Side-chain changes in a minibinder against a DUF3291 protein

The target is a DUF3291 domain-containing protein from Pseudonocardiaceae.

Target sequence: MPRAFYHFTCEHRARSIQRSLELRPNRHPLLGHWLVWLTDLPQPDRWGLGLTSNWLTCDRTAVRVSVQPTDDIVRWSAWALWHKVPPVMLDVLHENARPEHWWVATVPLRISDVAAATSRGLRRTS

Starting binder sequence: MTPEEFAELVERVYRELGLPLNPEDVFIALINGKLVLIDKKTRMPLMFHSKRGSFYFIDGKRYRVR

Computed backbone of the complex, before any changes:
């Protein structure tokens, strides 16, 4: 079990997280489940975490939100197995990514920290 | 690739495969940095575009778009 989990997002989306002090589940458009997405990587991995798109309006590597481990956080591979996620969906989700670093929860999670994330550690101008 | 460019590619692929495509039955979403064509009823992915190329599914198998 990792000692901490992270969620990377943009400044716009981080504002509501800072106000509520929690990461809330969102309904995933492909999976149909309400999930909080986390990683055990303390640095943004734009490709491995699926944080890239040329047409996104915000930089999903800008802010790192930290969460302490709880029993509600499970490894993505275990969650996907238990919920019988179809292989075609896994193929799409895992393409050009590092799903071994993905963790999920189905309930709101209390945050422990919010910090700017950068390509030189935790500082980045975008 | 923009969502508009992806929509054009979807139309070409379905035309080349001889398969029907009703725009009202599908939608395009950004998922993990990929453009994904999703069947509204089943929520199954039909096509996607990633850094590594564009792909479609027939009978659960993935094929690369030329």

All structures and outcomes here are computed rather than measured, so real binding may differ.

Problem. The parent sequence, meaning the best binder so far, is at first the starting design. What does I31G+S50T do to it?

Solution. Predicted binding is greatly reduced. Glycine removes a strand side chain that rests against target H28, P29 and L30, while threonine loses the serine's hydrogen bond to target E95. Either loss could matter, and neither change is kept.

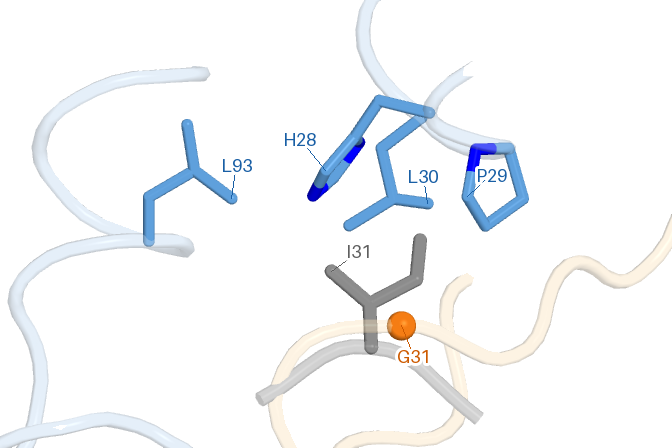
I31G beside target H28, P29, L30 and L93, with the old side chain gray, the new residue orange and target residues blue. In every panel, a dashed line is a polar contact in that particular model; a bond that most other predictions lack is treated as absent in the text.

Problem. How does N32W+K34M fare?

Solution. It is predicted to be harmful and is dropped. The loop tryptophan reaches target H28, W37, G50, L93 and W102, but methionine cannot make the lysine's hydrogen bonds to the target backbone at V92, L93 and E95. That loss may outweigh the added packing.

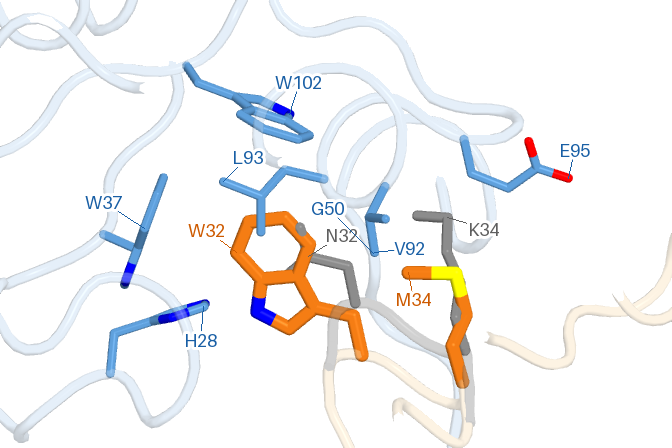
N32W+K34M among target H28, W37, V92, L93, E95 and W102.

Problem. What should we expect from I31G+F57Y?

Solution. Predicted binding is improved, and this mutant becomes the parent sequence. On the binder's fourth strand, tyrosine keeps the ring contacts with target V88, D91 and V92 and adds a hydrogen bond to D91. Next to the new glycine, binder N32 now hydrogen bonds to target H28 and meets L93. Since I31G is tolerated here, S50T becomes the likelier cause of the first mutant's decline.

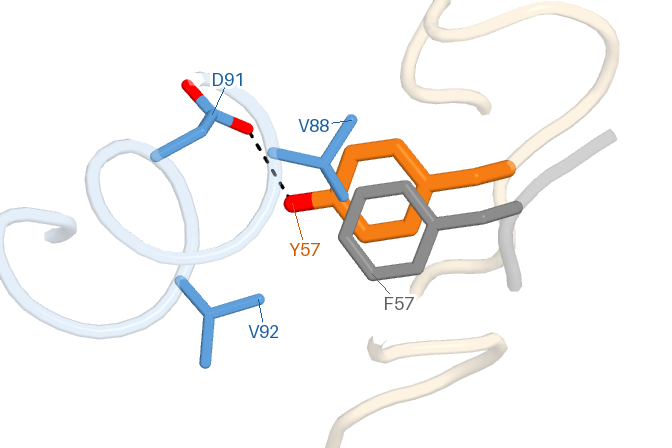
F57Y with target V88, D91 and V92.

Problem. What happens with L35M+R62K?

Solution. Predicted binding falls sharply. On the binder's second strand, methionine loses the leucine's hold on target W55. Lysine preserves the salt bridge to target D91, so keeping that charge pair is evidently not enough.

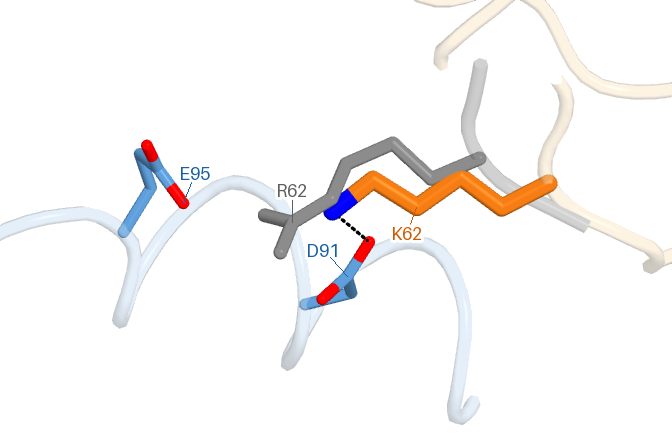
R62K near target D91 and E95.

Problem. And L35R+R62Q, at the same positions?

Solution. This mutant is predicted to be very harmful. The contact with target W55 and the salt bridge to target D91 both disappear, and the binder shifts position. Neutral glutamine cannot supply the charge that pairs with an aspartate.

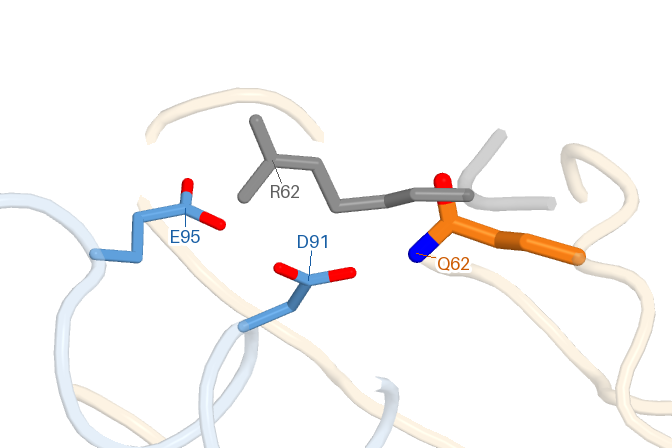
R62Q near target D91 and E95.

Problem. How does L35Q+K51R compare with the parent sequence?

Solution. Predicted binding is essentially unchanged, and the parent sequence stays. Glutamine still lies against target W55, and the loop arginine against target W47. Reaching W55 may matter more at binder position 35 than being strictly hydrophobic.

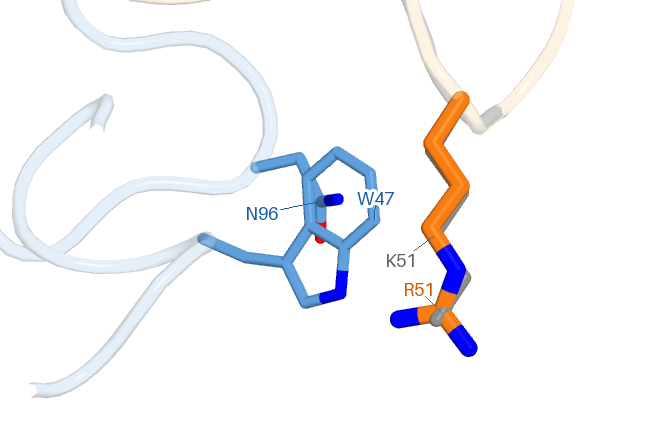
K51R beside target W47 and N96.

Problem. What follows from the loop changes G33D+R52K?

Solution. Predicted binding is much reduced. Aspartate touches target T52 but loses the glycine's backbone hydrogen bond to target G50, and lysine loses the arginine's hydrogen bond to target N96. Glycine allows backbone shapes that other residues resist, which its loop may need.

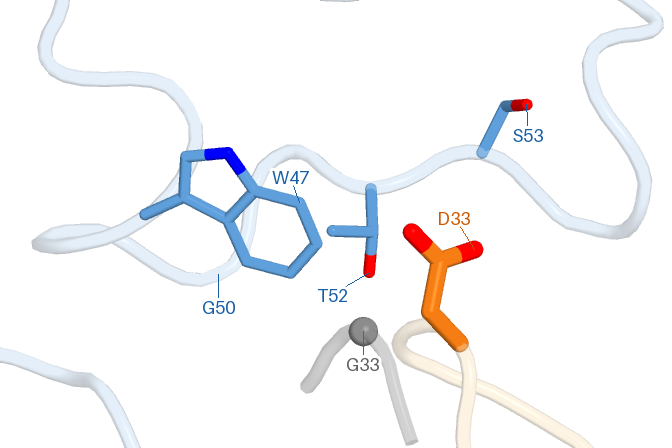
G33D among target W47, G50, T52 and S53.

Problem. What is the effect of G33S+P45F?

Solution. The pair is predicted to be very harmful, although serine hydrogen bonds to target G50, L51 and T52. Replacing the loop proline trades contact with target V88 for target L30, and binder K34 and S50 lose a salt bridge and a hydrogen bond, respectively, to target E95. The bulky ring may unsettle the fit along the target's helix.

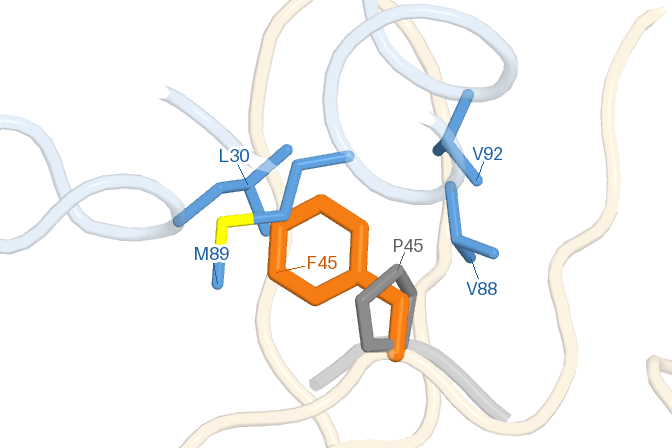
P45F with target L30, V88, M89 and V92.

Problem. Where does F27H+F55Y leave the design?

Solution. These changes are predicted to be harmless, but are not carried forward. Binder F27 only grazes target P29, and either ring at binder position 55 merely brushes target E95, so these strand positions seem to have little at stake.

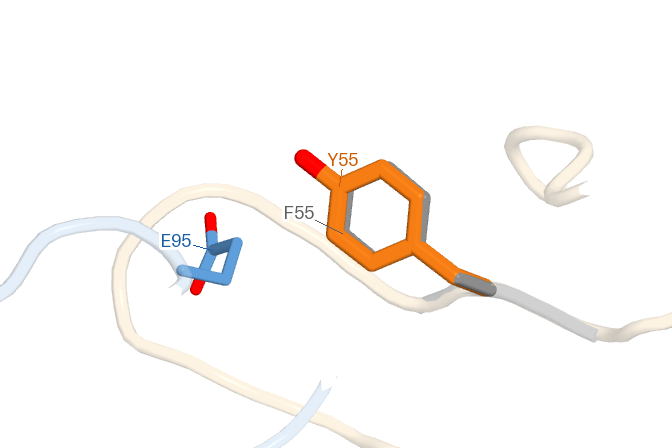
F55Y beside target E95.

Problem. What about A7I+R52K?

Solution. Predicted binding drops steeply. Binder position 7, in a helix, has no lasting target contact either way. Lysine again loses the hydrogen bond to target N96, and binder N32 lets go of target H28 and L93. Suspicion falls on R52K, though no mutant tests it alone.

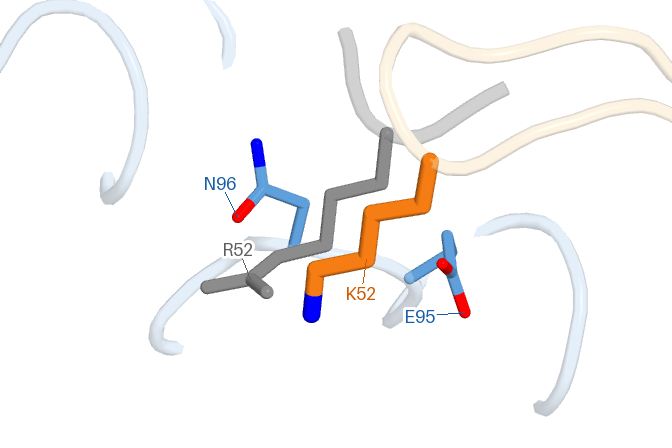
R52K near target E95 and N96.

Problem. How does the binder respond to R43Q+K51M?

Solution. Predicted binding is improved, and both loop changes enter the parent sequence. Glutamine removes a positive charge close to target R27, probably easing repulsion. Methionine keeps the contact with target W47, offering the ring an uncharged, greasy partner. The credit cannot be divided between them.

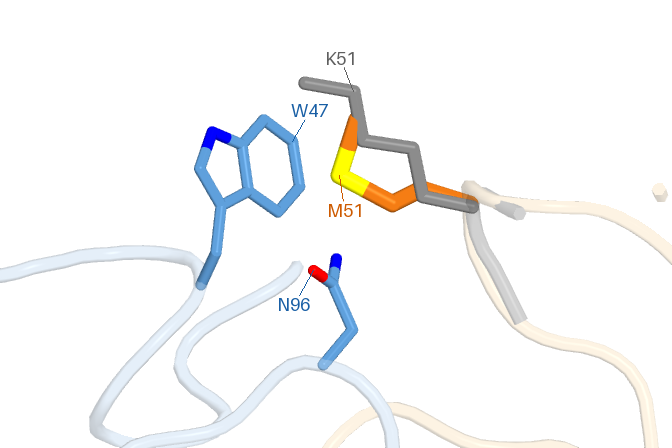
K51M beside target W47 and N96.

Problem. What does G33S+I38D do to this parent sequence?

Solution. Predicted binding is reduced. Binder G33, whose backbone now hydrogen bonds to target T52, gives way to a serine that bonds to the target backbone from G50 to T52. On the second strand, aspartate replaces isoleucine against target L30, and a charge on that hydrophobic surface may cost more than the new bonds return.

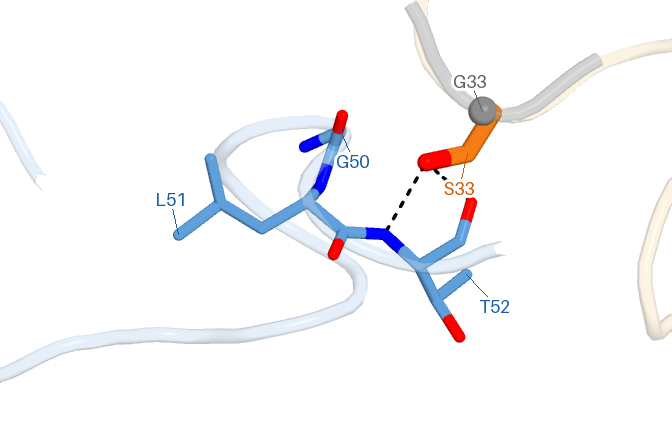
G33S with target G50, L51 and T52.

Problem. What comes of two neighboring leucines, G33L+K34L?

Solution. They are predicted to be very harmful. The binder settles differently, with its L33 against target W47. Leucine at binder position 34 can replace neither the lysine's hydrogen bonds to the target backbone nor its salt bridge to target E95, plausibly removing an anchor.

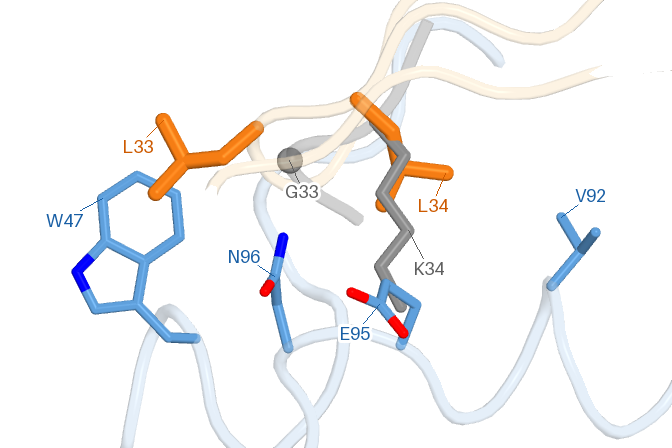
G33L+K34L near target W47, V92, E95 and N96, with the old binder laid onto the new pose.

Problem. How does M51V+R62N turn out?

Solution. Predicted binding is reduced. Valine still meets target W47, but the short, neutral asparagine loses the salt bridge to target D91. Binder Y57 also parts from D91, suggesting that the cost lies around this aspartate.

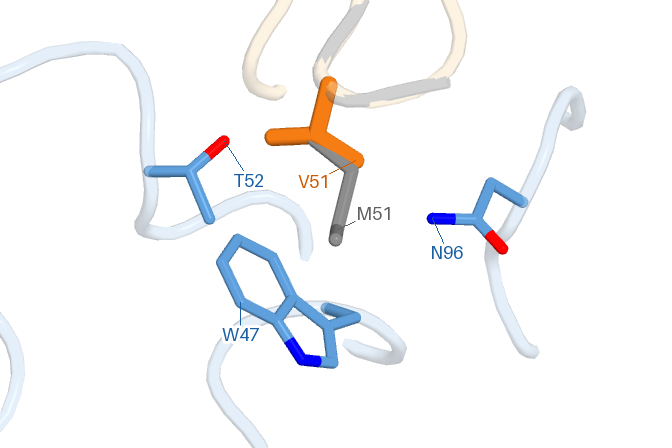
M51V with target W47, T52 and N96.

Problem. What do the strand changes V36I+F48H bring?

Solution. Predicted binding is greatly reduced, and the binder can no longer be placed reliably. In the parent sequence, V36 sits against target L30 and V92, and F48 against target V92 and E95. Extra bulk or a more polar ring might spoil that fit, but there are no trustworthy new contacts to show it.

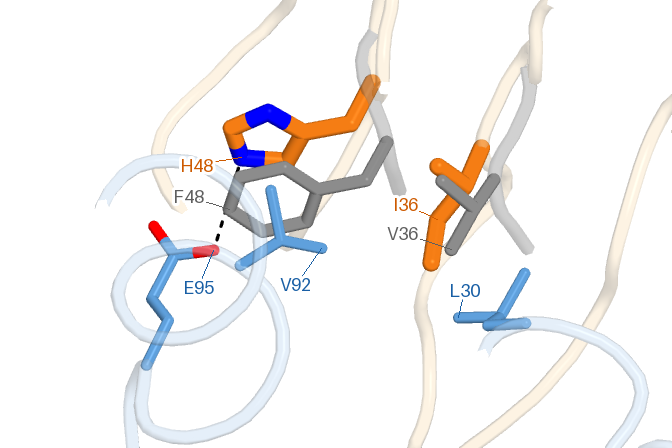
V36I+F48H near target L30, V92 and E95.

Problem. What would you predict for N32F+S50P?

Solution. It is predicted to be very harmful, leaving the arrangement of the complex uncertain. Phenylalanine cannot make the asparagine's hydrogen bond to target H28. Proline lacks the hydroxyl that bonds to target E95 and may also distort the binder's third strand.

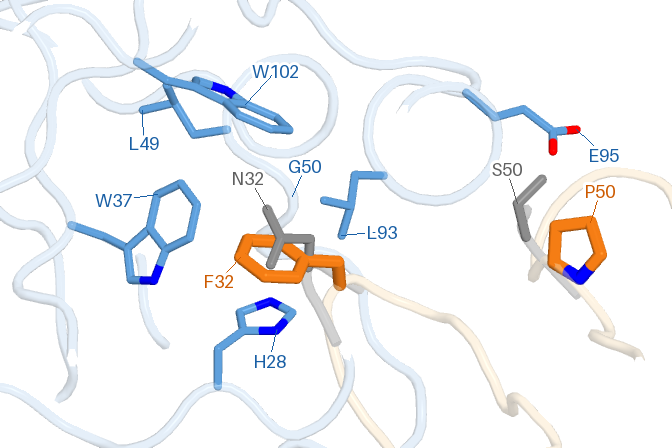
N32F+S50P among target H28, W37, L93, E95 and W102.

Problem. And what of G33A+P45E?

Solution. Predicted binding is far lower, with no dependable placement of the binder. Alanine may restrict the loop beside target T52, while glutamate brings a charge to where proline covers the hydrophobic target residues V88, M89 and V92. Either could be responsible.

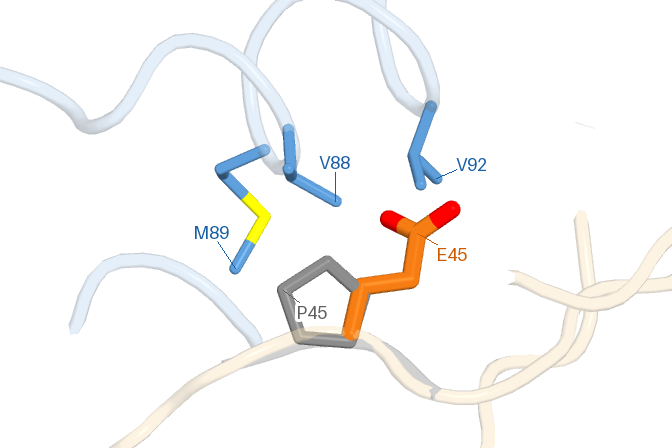
P45E near target V88, M89 and V92, with the mutant laid onto the earlier design's pose.

Problem. What happens when Q43R+Y57F restores two starting residues?

Solution. Predicted binding is reduced, so the parent sequence stands. Arginine again sits near the like charge of target R27, and phenylalanine keeps target V88 and V92 but loses D91. This fits the earlier reasoning without separating the two changes.

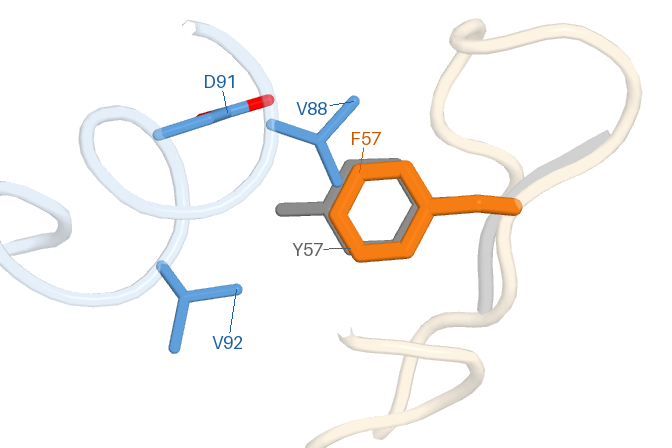
Y57F with target V88, D91 and V92.

The best design overall carries I31G+R43Q+K51M+F57Y: MTPEEFAELVERVYRELGLPLNPEDVFIALGNGKLVLIDKKTQMPLMFHSMRGSFYYIDGKRYRVR

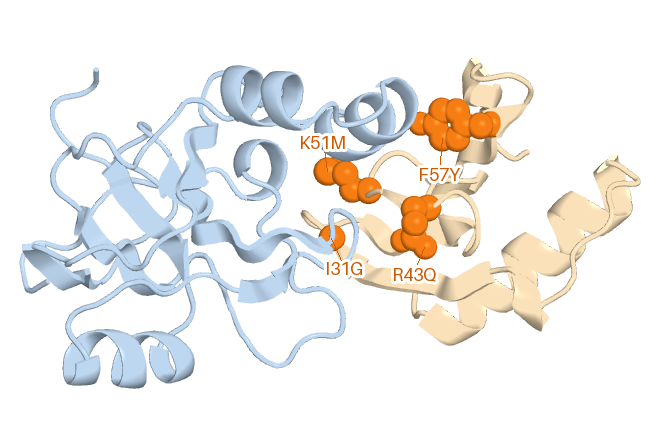
The whole final complex, with the target pale blue, the binder pale orange and side chains that differ from the start as orange spheres.

What, then, does this target want? The predictions favor hydrophobic cover for target L30 and the helical residues V88, M89 and V92, supplied by binder V36, I38, M44, P45, F48 and Y57. Around that patch they favor specific polar partners: the binder's Y57 hydroxyl and R62 charge for target D91, its K34, S50 and R52 for target E95, and that same lysine for the nearby target backbone.

Elsewhere they favor side chains that lie against the target's tryptophans, with binder L30 and L35 at W55 and binder M51 at W47. They also favor a loop of small residues, binder G31, N32 and G33, in which the asparagine bonds to target H28 and the following glycine to target T52.

Because the changes come in pairs, the cautions are inferences. The predictions argue against a positive charge near target R27, acidic groups on the hydrophobic patch, any side chain at binder position 33, and trading the hydrogen bonds of binder K34, S50 or R52 for other contacts.